# Side-chain swaps in a minibinder against a Vibrio acetyltransferase

The target is a GNAT family N-acetyltransferase from the Vibrio harveyi group. Its site combines an exposed strand edge with neighbouring helices and loops. All structures and binding effects described here are computed, and none has been measured.

Target sequence: MVFDTRKAESDDYEFLFELKKLAEYEPIKAVFGWDENVQRKIHCDEWADDKPTIIQLDGIRIGSYLVQNHSDHLYFGRFFLLPQCQGMGIGSQVLKSVIQLAREKSE

Starting binder, a 72-residue minibinder: MSYIVSSDVALFIDKKADKIEVELSLRTGDGFVYSKRKSMTPDEVEEFILNRKELQEEKLELLREYKKKLEE

Backbone model:
Amino acid sequence: MVFDTRKAESDDYEFLFELKKLAEYEPIKAVFGWDENVQRKIHCDEWADDKPTIIQLDGIRIGSYLVQNHSDHLYFGRFFLLPQCQGMGIGSQVLKSVIQLAREKSE
Amino acid sequence: MSYIVSSDVALFIDKKADKIEVELSLRTGDGFVYSKRKSMTPDEVEEFILNRKELQEEKLELLREYKKKLEE
Repeated sequence: MVFDTRKAESDDYEFLFELKKLAEYEPIKAVFGWDENVQRKIHCDEWADDKPTIIQLDGIRIGSYLVQNHSDHLYFGRFFLLPQCQGMGIGSQVLKSVIQLAREKSE
Repeated sequence: MSYIVSSDVALFIDKKADKIEVELSLRTGDGFVYSKRKSMTPDEVEEFILNRKELQEEKLELLREYKKKLEE
């Protein structure tokens, strides 16, 4: 599957919130309830901390992930794909590229 | 109880070893409050994080475990 990635910009802020909500809403609502204002505050803090990578297919935003380089490991998190874009090999390709990046950054 | 939690799935990819630490965690606005970690191979990680139905169930289980701990 051919897709592109780019660093998130300010226009991606709302997309990223809605993308996370699609993944997290049902389990959180079921156990604790969903408070939109608190979730937006958490999102604001994550955005201020670091900007994720946007995954695009034919110029359409379909997902995101965050990679952070640390001395002995790479952090990979905030990984989401739109439900209709799952099962297409995109996640596998992203994971393999990030693992390869970790090996390249080992020294 | 108006306790509000966001979940997170994170990988800590060792730069040299063929093992990845997978962490499912819960956080509030104040920080991370509950987590579980497992060591996995890259193939195991791929199966774990790309199976959306199974990952959703793991998140539910973690949330329920934490809520139960709060009630104790």

Each design makes one swap in the running best, initially the starting binder, and is compared with it.

## The second helix, opening loop and second strand

What does Y66L do in the binder's second helix? Predicted affinity is about the same. Tyrosine and leucine both rest against target F32, suggesting that this contact does not need an aromatic ring. Elsewhere, the salt bridge from binder K59 to target E24 is lost. The starting binder remains the running best.

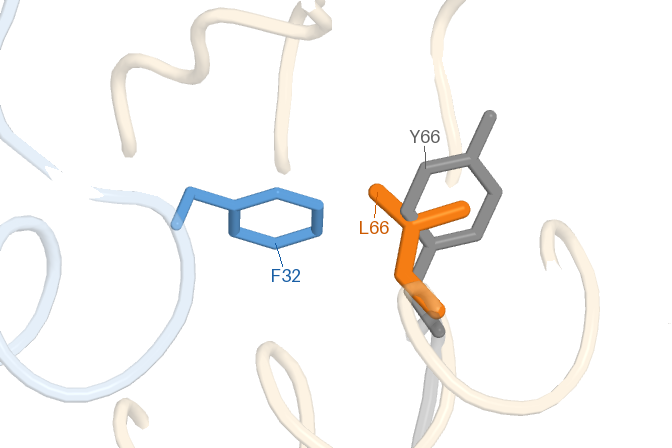
Y66L beside target F32, with the old side chain in gray, the new one in orange and target residues in blue. Here and below, any dashes link polar atoms that lie close in one sampled model; a bond that most other predictions lack is treated as absent in the text.

How does I4Q, in the binder's opening loop, fare? It is predicted to bind better. Isoleucine lies against target D35 and V38. Glutamine keeps those contacts, reaches W34, and hydrogen-bonds to Q39 and to the backbone of G33 and D35. Its amide can pair with polar groups that a hydrocarbon side chain cannot, which probably explains the gain. I4Q is carried forward.

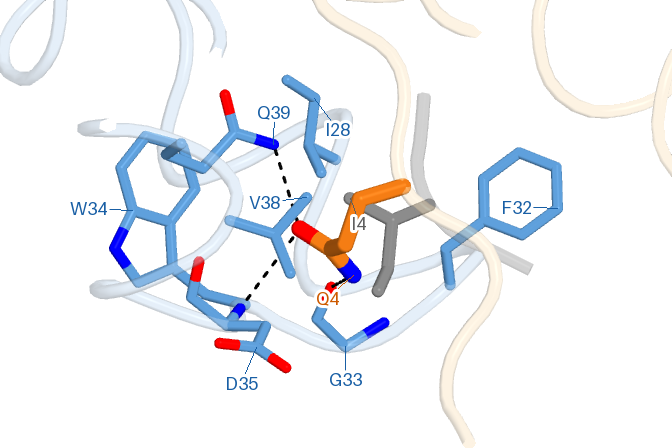
I4Q with target G33, W34, D35, V38 and Q39.

What follows from K67R in the second helix? Predicted binding hardly moves. Like lysine, arginine lies along target V31 and F32 and hydrogen-bonds to the V31 backbone. Both offer a long stalk ending in a hydrogen-bond donor, so they appear to do the same job. Lysine stays.

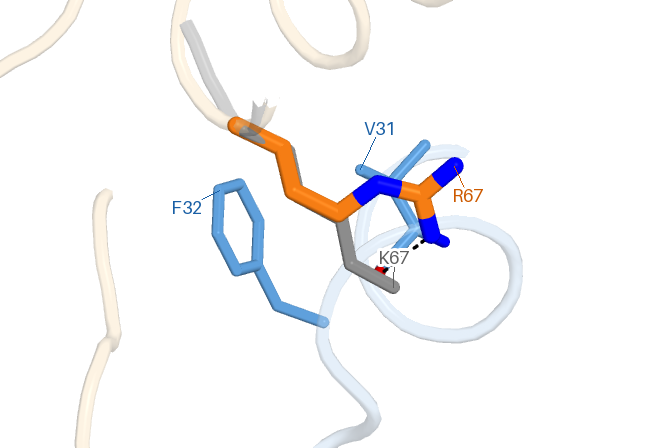
K67R next to target V31 and F32.

What is the effect of T28N in the binder's second strand? Predicted affinity is higher. Threonine and asparagine each only graze target I42, so the contacts do not explain the improvement. The swap is kept, and the running best now carries I4Q/T28N.

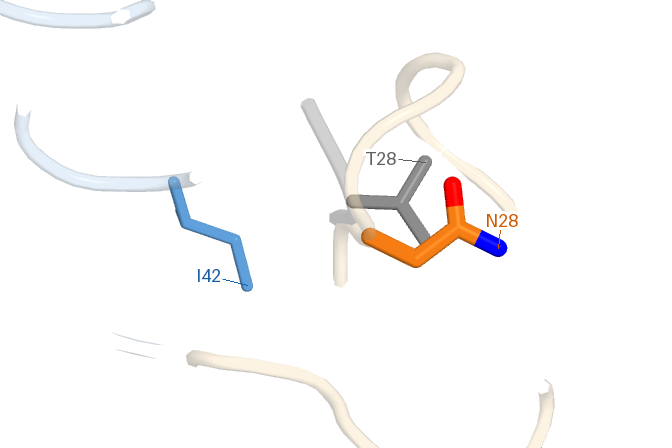
T28N near target I42.

## The second helix and first strand

How does the second helix take R52P? The design is predicted to bind about as well as the running best. Arginine only brushes target P83 and Q86, and proline only brushes Q86, so there seems to be little to lose. Proline often disrupts helices, but it may be tolerated this close to the start of one. The swap is not kept.

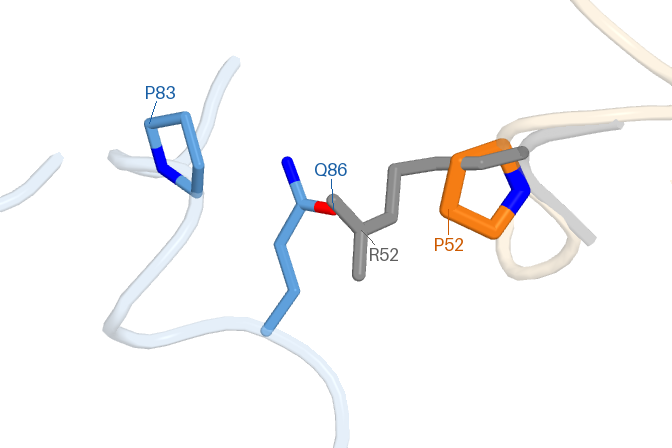
R52P with target P83 and Q86.

What happens with F12H in the binder's first strand? Predicted affinity stays level. Phenylalanine sits against target H73 and Y75, while the smaller, more polar histidine keeps only the H73 contact. Touching Y75 from this position therefore seems dispensable. The running best retains phenylalanine.

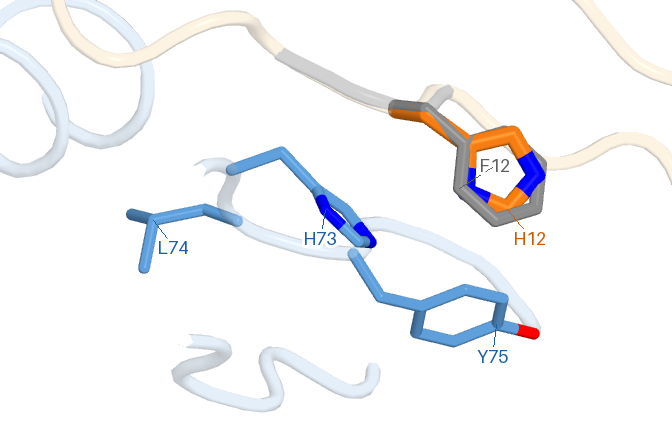
F12H alongside target H73, L74 and Y75.

What does S7K do earlier in that strand? The design is predicted to bind worse. Serine hydrogen-bonds to target E24 through both its backbone and its side chain. Lysine keeps the backbone bond, lies against E24 and forms a salt bridge with it, while binder K15 loses a hydrogen bond to the backbone of target S71.

Opposite charges look attractive, but the cost of fitting and immobilising a long side chain here may outweigh the salt bridge. The swap is dropped.

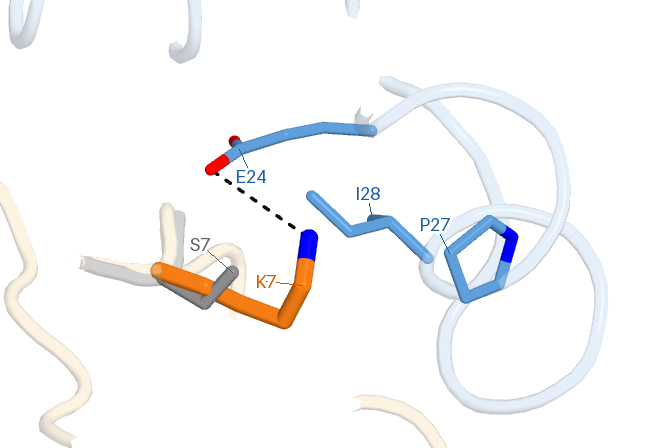
S7K with target E24, P27 and I28.

## The helices and second strand

Where does L50V, in the binder's first helix, leave the design? Its predicted affinity is essentially unchanged. Valine meets target G91 and S92 just as leucine does, although binder E46 loses touch with target L95. A shorter hydrophobic side chain appears sufficient to cover this part of the target helix. Leucine remains.

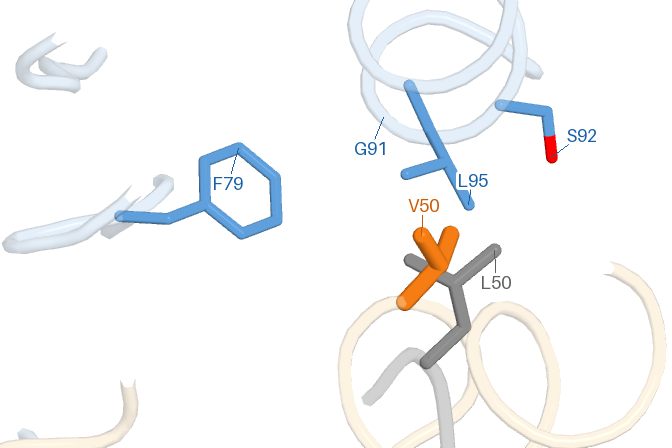
L50V facing target F79, G91, S92 and L95.

What comes of R27K in the second strand? Binding is predicted to be similar. In the running best, arginine lies against target I42 and E46. Lysine gives up I42 but makes a salt bridge with E46, and binder D8 loses its hydrogen bond to the backbone of target R78. Either positive side chain suits an acidic neighbour, and the gains and losses may cancel. Arginine stays.

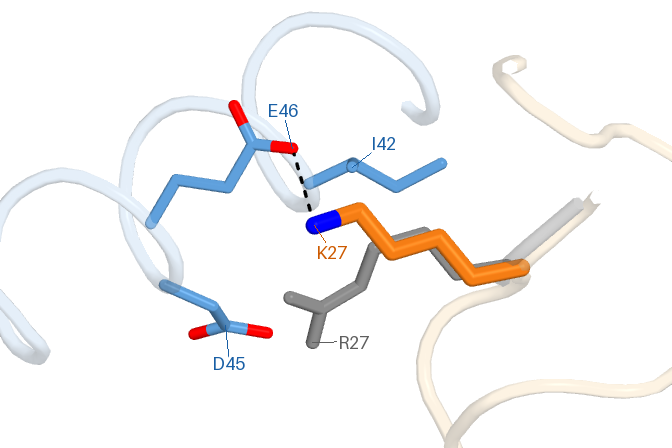
R27K with target I42, D45 and E46.

How does R52Q compare, back in the second helix? Predicted affinity again holds steady. Glutamine settles against target Q86, which arginine only skims, and binder K59 gains contact with target P27. With arginine, proline and glutamine faring alike, position 52 seems to contribute little. The running best is unchanged.

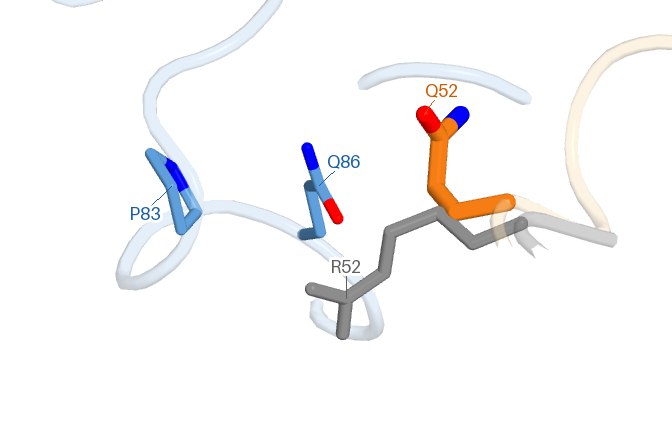
R52Q beside target P83 and Q86.

What about R64K, farther along that helix? It makes no real difference to predicted binding. Both side chains have only glancing contact with target V31, and the positive charge is preserved, so the target probably sees little change. The swap is set aside.

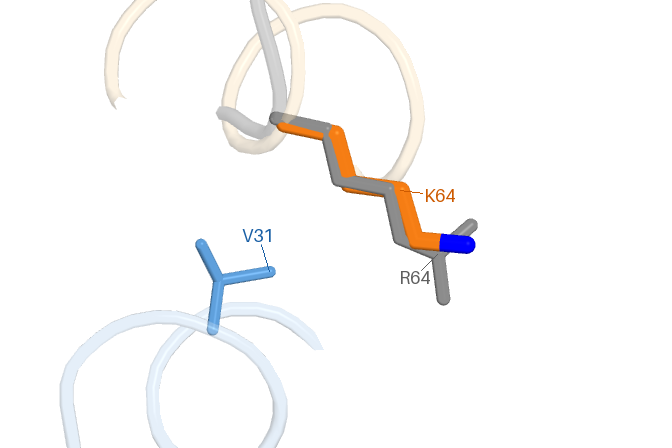
R64K near target V31.

## The opening loop and first strand

What does Y3D do near the binder's N terminus? Predicted affinity is much as before. Tyrosine scarcely reaches target F32, and the same is true of aspartate. Trading a large ring for a small acid without consequence suggests that this position lies on the fringe of the interface. Tyrosine is retained.

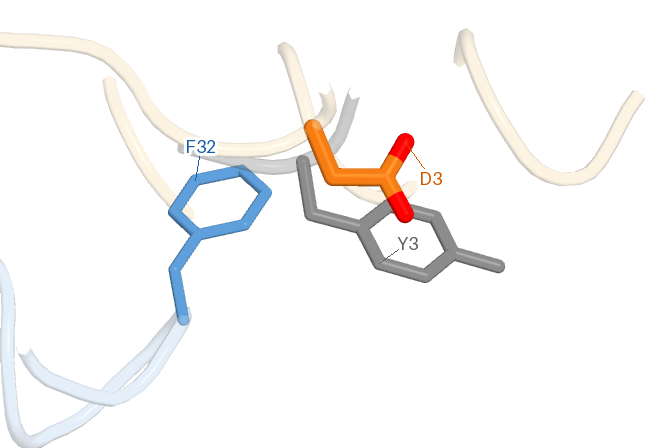
Y3D near target F32.

How does V5I fare in the same loop? Predicted affinity is lower. Isoleucine preserves valine's contact with target F32 and its backbone hydrogen bond to Q39. However, binder Q4 loses its own hydrogen bond to Q39, and binder D8 loses its bond to the backbone of target R78. Binder P42 gains contact with target I99.

The extra carbon may nudge the loop enough to disturb its neighbours' hydrogen bonds. Valine stays in the running best.

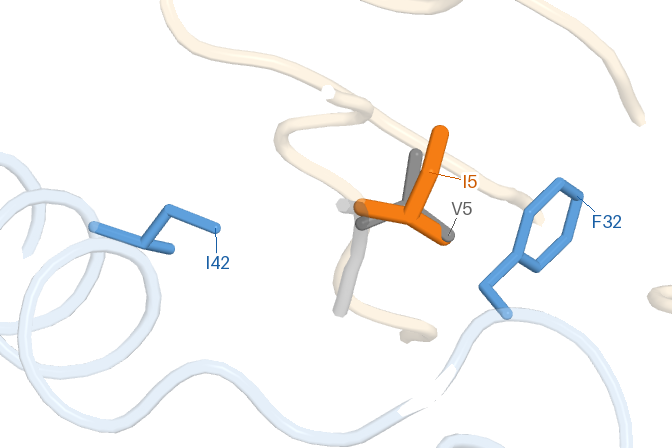
V5I with target F32 and I42.

What is the result of I13S in the first strand? The design is predicted to bind far worse. Isoleucine pairs its backbone with target L74 and sets its side chain against I99 and A102. Serine keeps the backbone pairing but loses those hydrophobic contacts.

Nearby, binder D14 loses its backbone hydrogen bond to target R103, and binder K15 parts from target S71. Binder R27 also ends up near the like-charged target R78. A small polar side chain probably leaves the hydrophobic patch unfilled and loosens the surrounding interface. The swap is discarded.

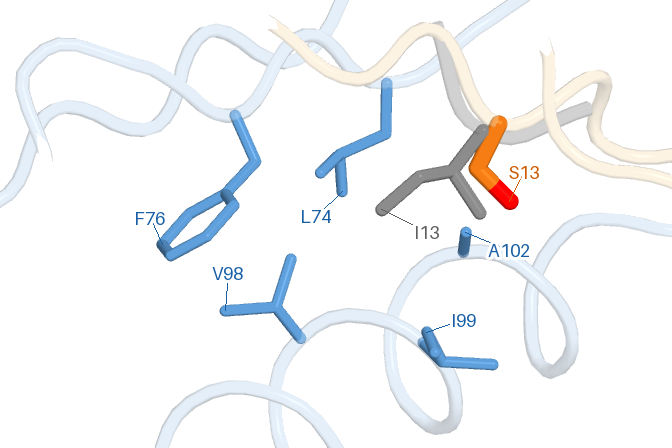
I13S among target L74, F76, V98, I99 and A102.

## The second helix and the ends of the first strand

What does L60F bring to the second helix? Predicted binding is comparable to that of the running best. Leucine touches target P27, while phenylalanine spreads across E26, P27 and A30. Binder K59 also picks up contact with P27. The added coverage brings no evident benefit, perhaps because this surface is fairly exposed. Leucine is kept.

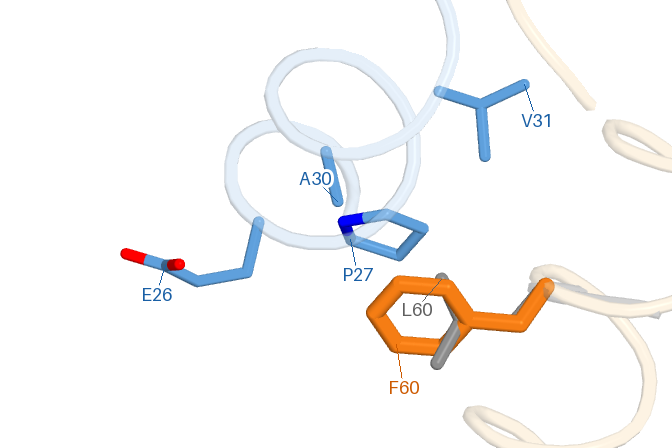
L60F against target E26, P27, A30 and V31.

How does Y3H do in the opening loop? Predicted affinity shows no clear shift. Histidine makes fuller contact with target F32 than tyrosine does, yet fares about the same, as aspartate does. That supports the view that position 3 matters little. The swap is not adopted.

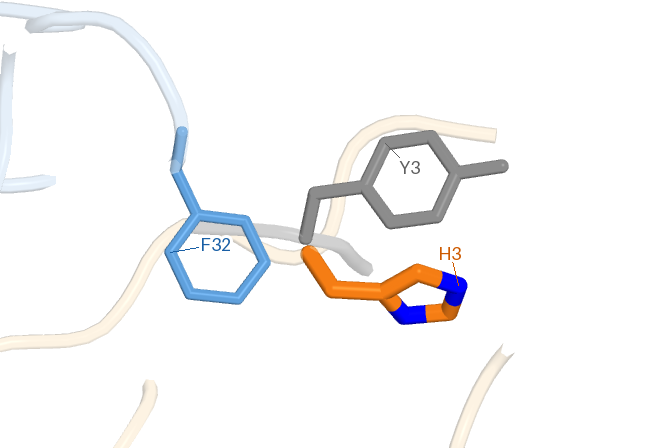
Y3H beside target F32.

What happens with K15Y, in the loop after the first strand? It is predicted to bind about equally well. Lysine hydrogen-bonds to target N69 and to the backbone of H70 and S71, and touches S71, D72, H73, A102, K105 and S106. Tyrosine keeps those touches and the backbone pairing with D72, and adds L74. It retains the H70 bond but trades the N69 and S71 bonds for one to the H73 backbone.

Elsewhere, some hydrophobic contacts shift, and the salt bridge from binder D18 to target R103 disappears. Both side chains combine reach with a hydrogen-bond donor, which may be why either fits. Lysine remains.

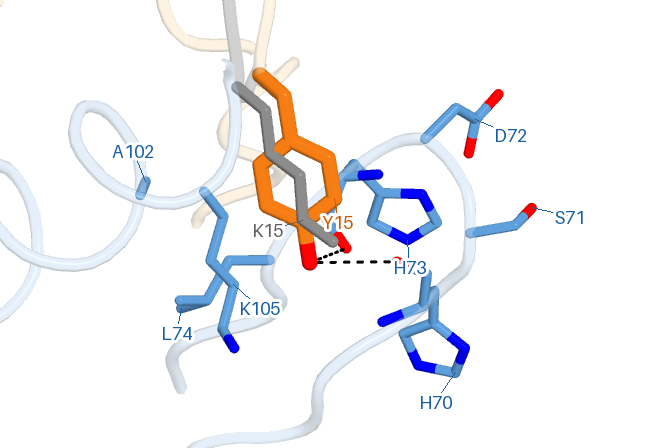
K15Y with target H70, S71, D72, H73, L74, A102 and K105.

What does S7A do in the first strand? Predicted affinity is roughly unchanged. Alanine keeps the backbone hydrogen bond to target E24 but cannot make serine's side-chain bond, and binder D8 loses its bond to the backbone of target R78. Neither bond seems essential. Since alanine is tolerated and lysine is not, small size may matter more here than side-chain pairing with E24. Serine stays.

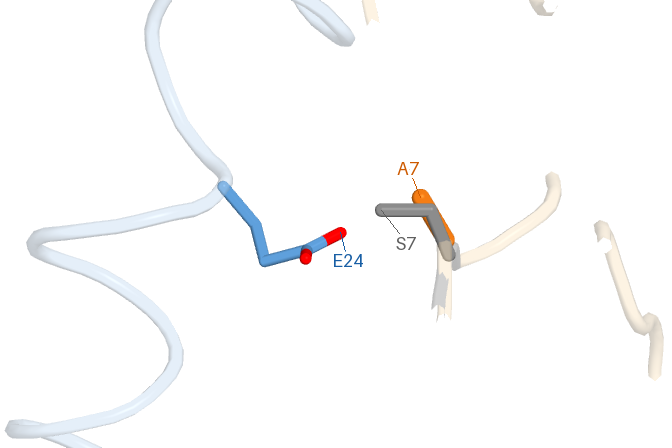
S7A next to target E24.

How does L70I fare near the end of the second helix? The design is predicted to bind much like the running best. Leucine and isoleucine both lean on target F32, and their equal size and similar hydrophobicity probably make them interchangeable here. The swap is not carried forward.

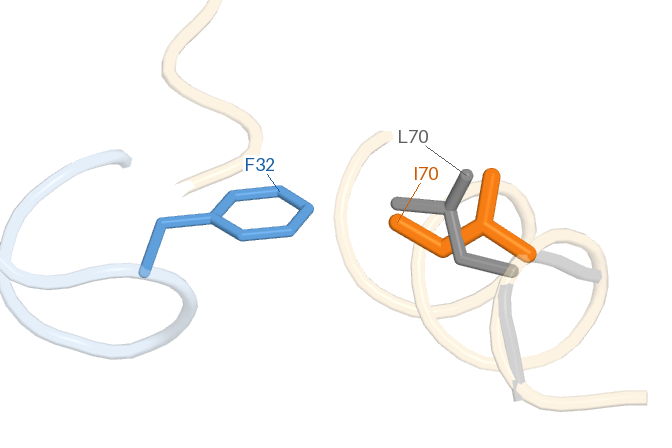
L70I beside target F32.

## What the target wants from a binder

The best design overall carries I4Q/T28N. It is predicted to bind better than the starting binder, and its interface is modelled with confidence.

Final sequence: MSYQVSSDVALFIDKKADKIEVELSLRNGDGFVYSKRKSMTPDEVEEFILNRKELQEEKLELLREYKKKLEE

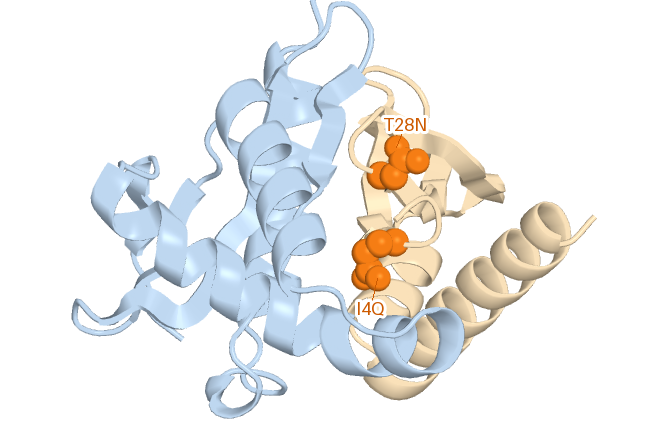
The whole final complex, with the target in pale blue, the binder in pale orange and the side chains at I4Q/T28N as orange spheres.

The predictions favor a binder strand that pairs with target L74 and F76 through binder positions 13 and 11, with a hydrophobic side chain such as isoleucine at 13 to meet target I99 and A102. In the opening loop, they favor glutamine at 4, whose amide reaches target Q39 and the backbone of G33 and D35, followed by valine at 5 and a small residue at 7. Asparagine at 28 is also favored, for reasons the contacts do not reveal.

The binder's helices cover target P27, V31 and F32 on one side and G91, S92 and L95 on the other. There the predictions accept either hydrophobic residue tried at each of binder positions 50, 60, 66 and 70, and lysine or arginine at 67. Elsewhere, position 15 takes lysine or tyrosine, 12 takes phenylalanine or histidine, and 27 takes either positive side chain. Positions 3, 52 and 64 appear peripheral.

Above all, the predictions argue against a small polar residue at 13, and they also disfavor extra bulk at 5 and a long, charged side chain at 7. An added contact or salt bridge does not by itself raise predicted affinity against this target.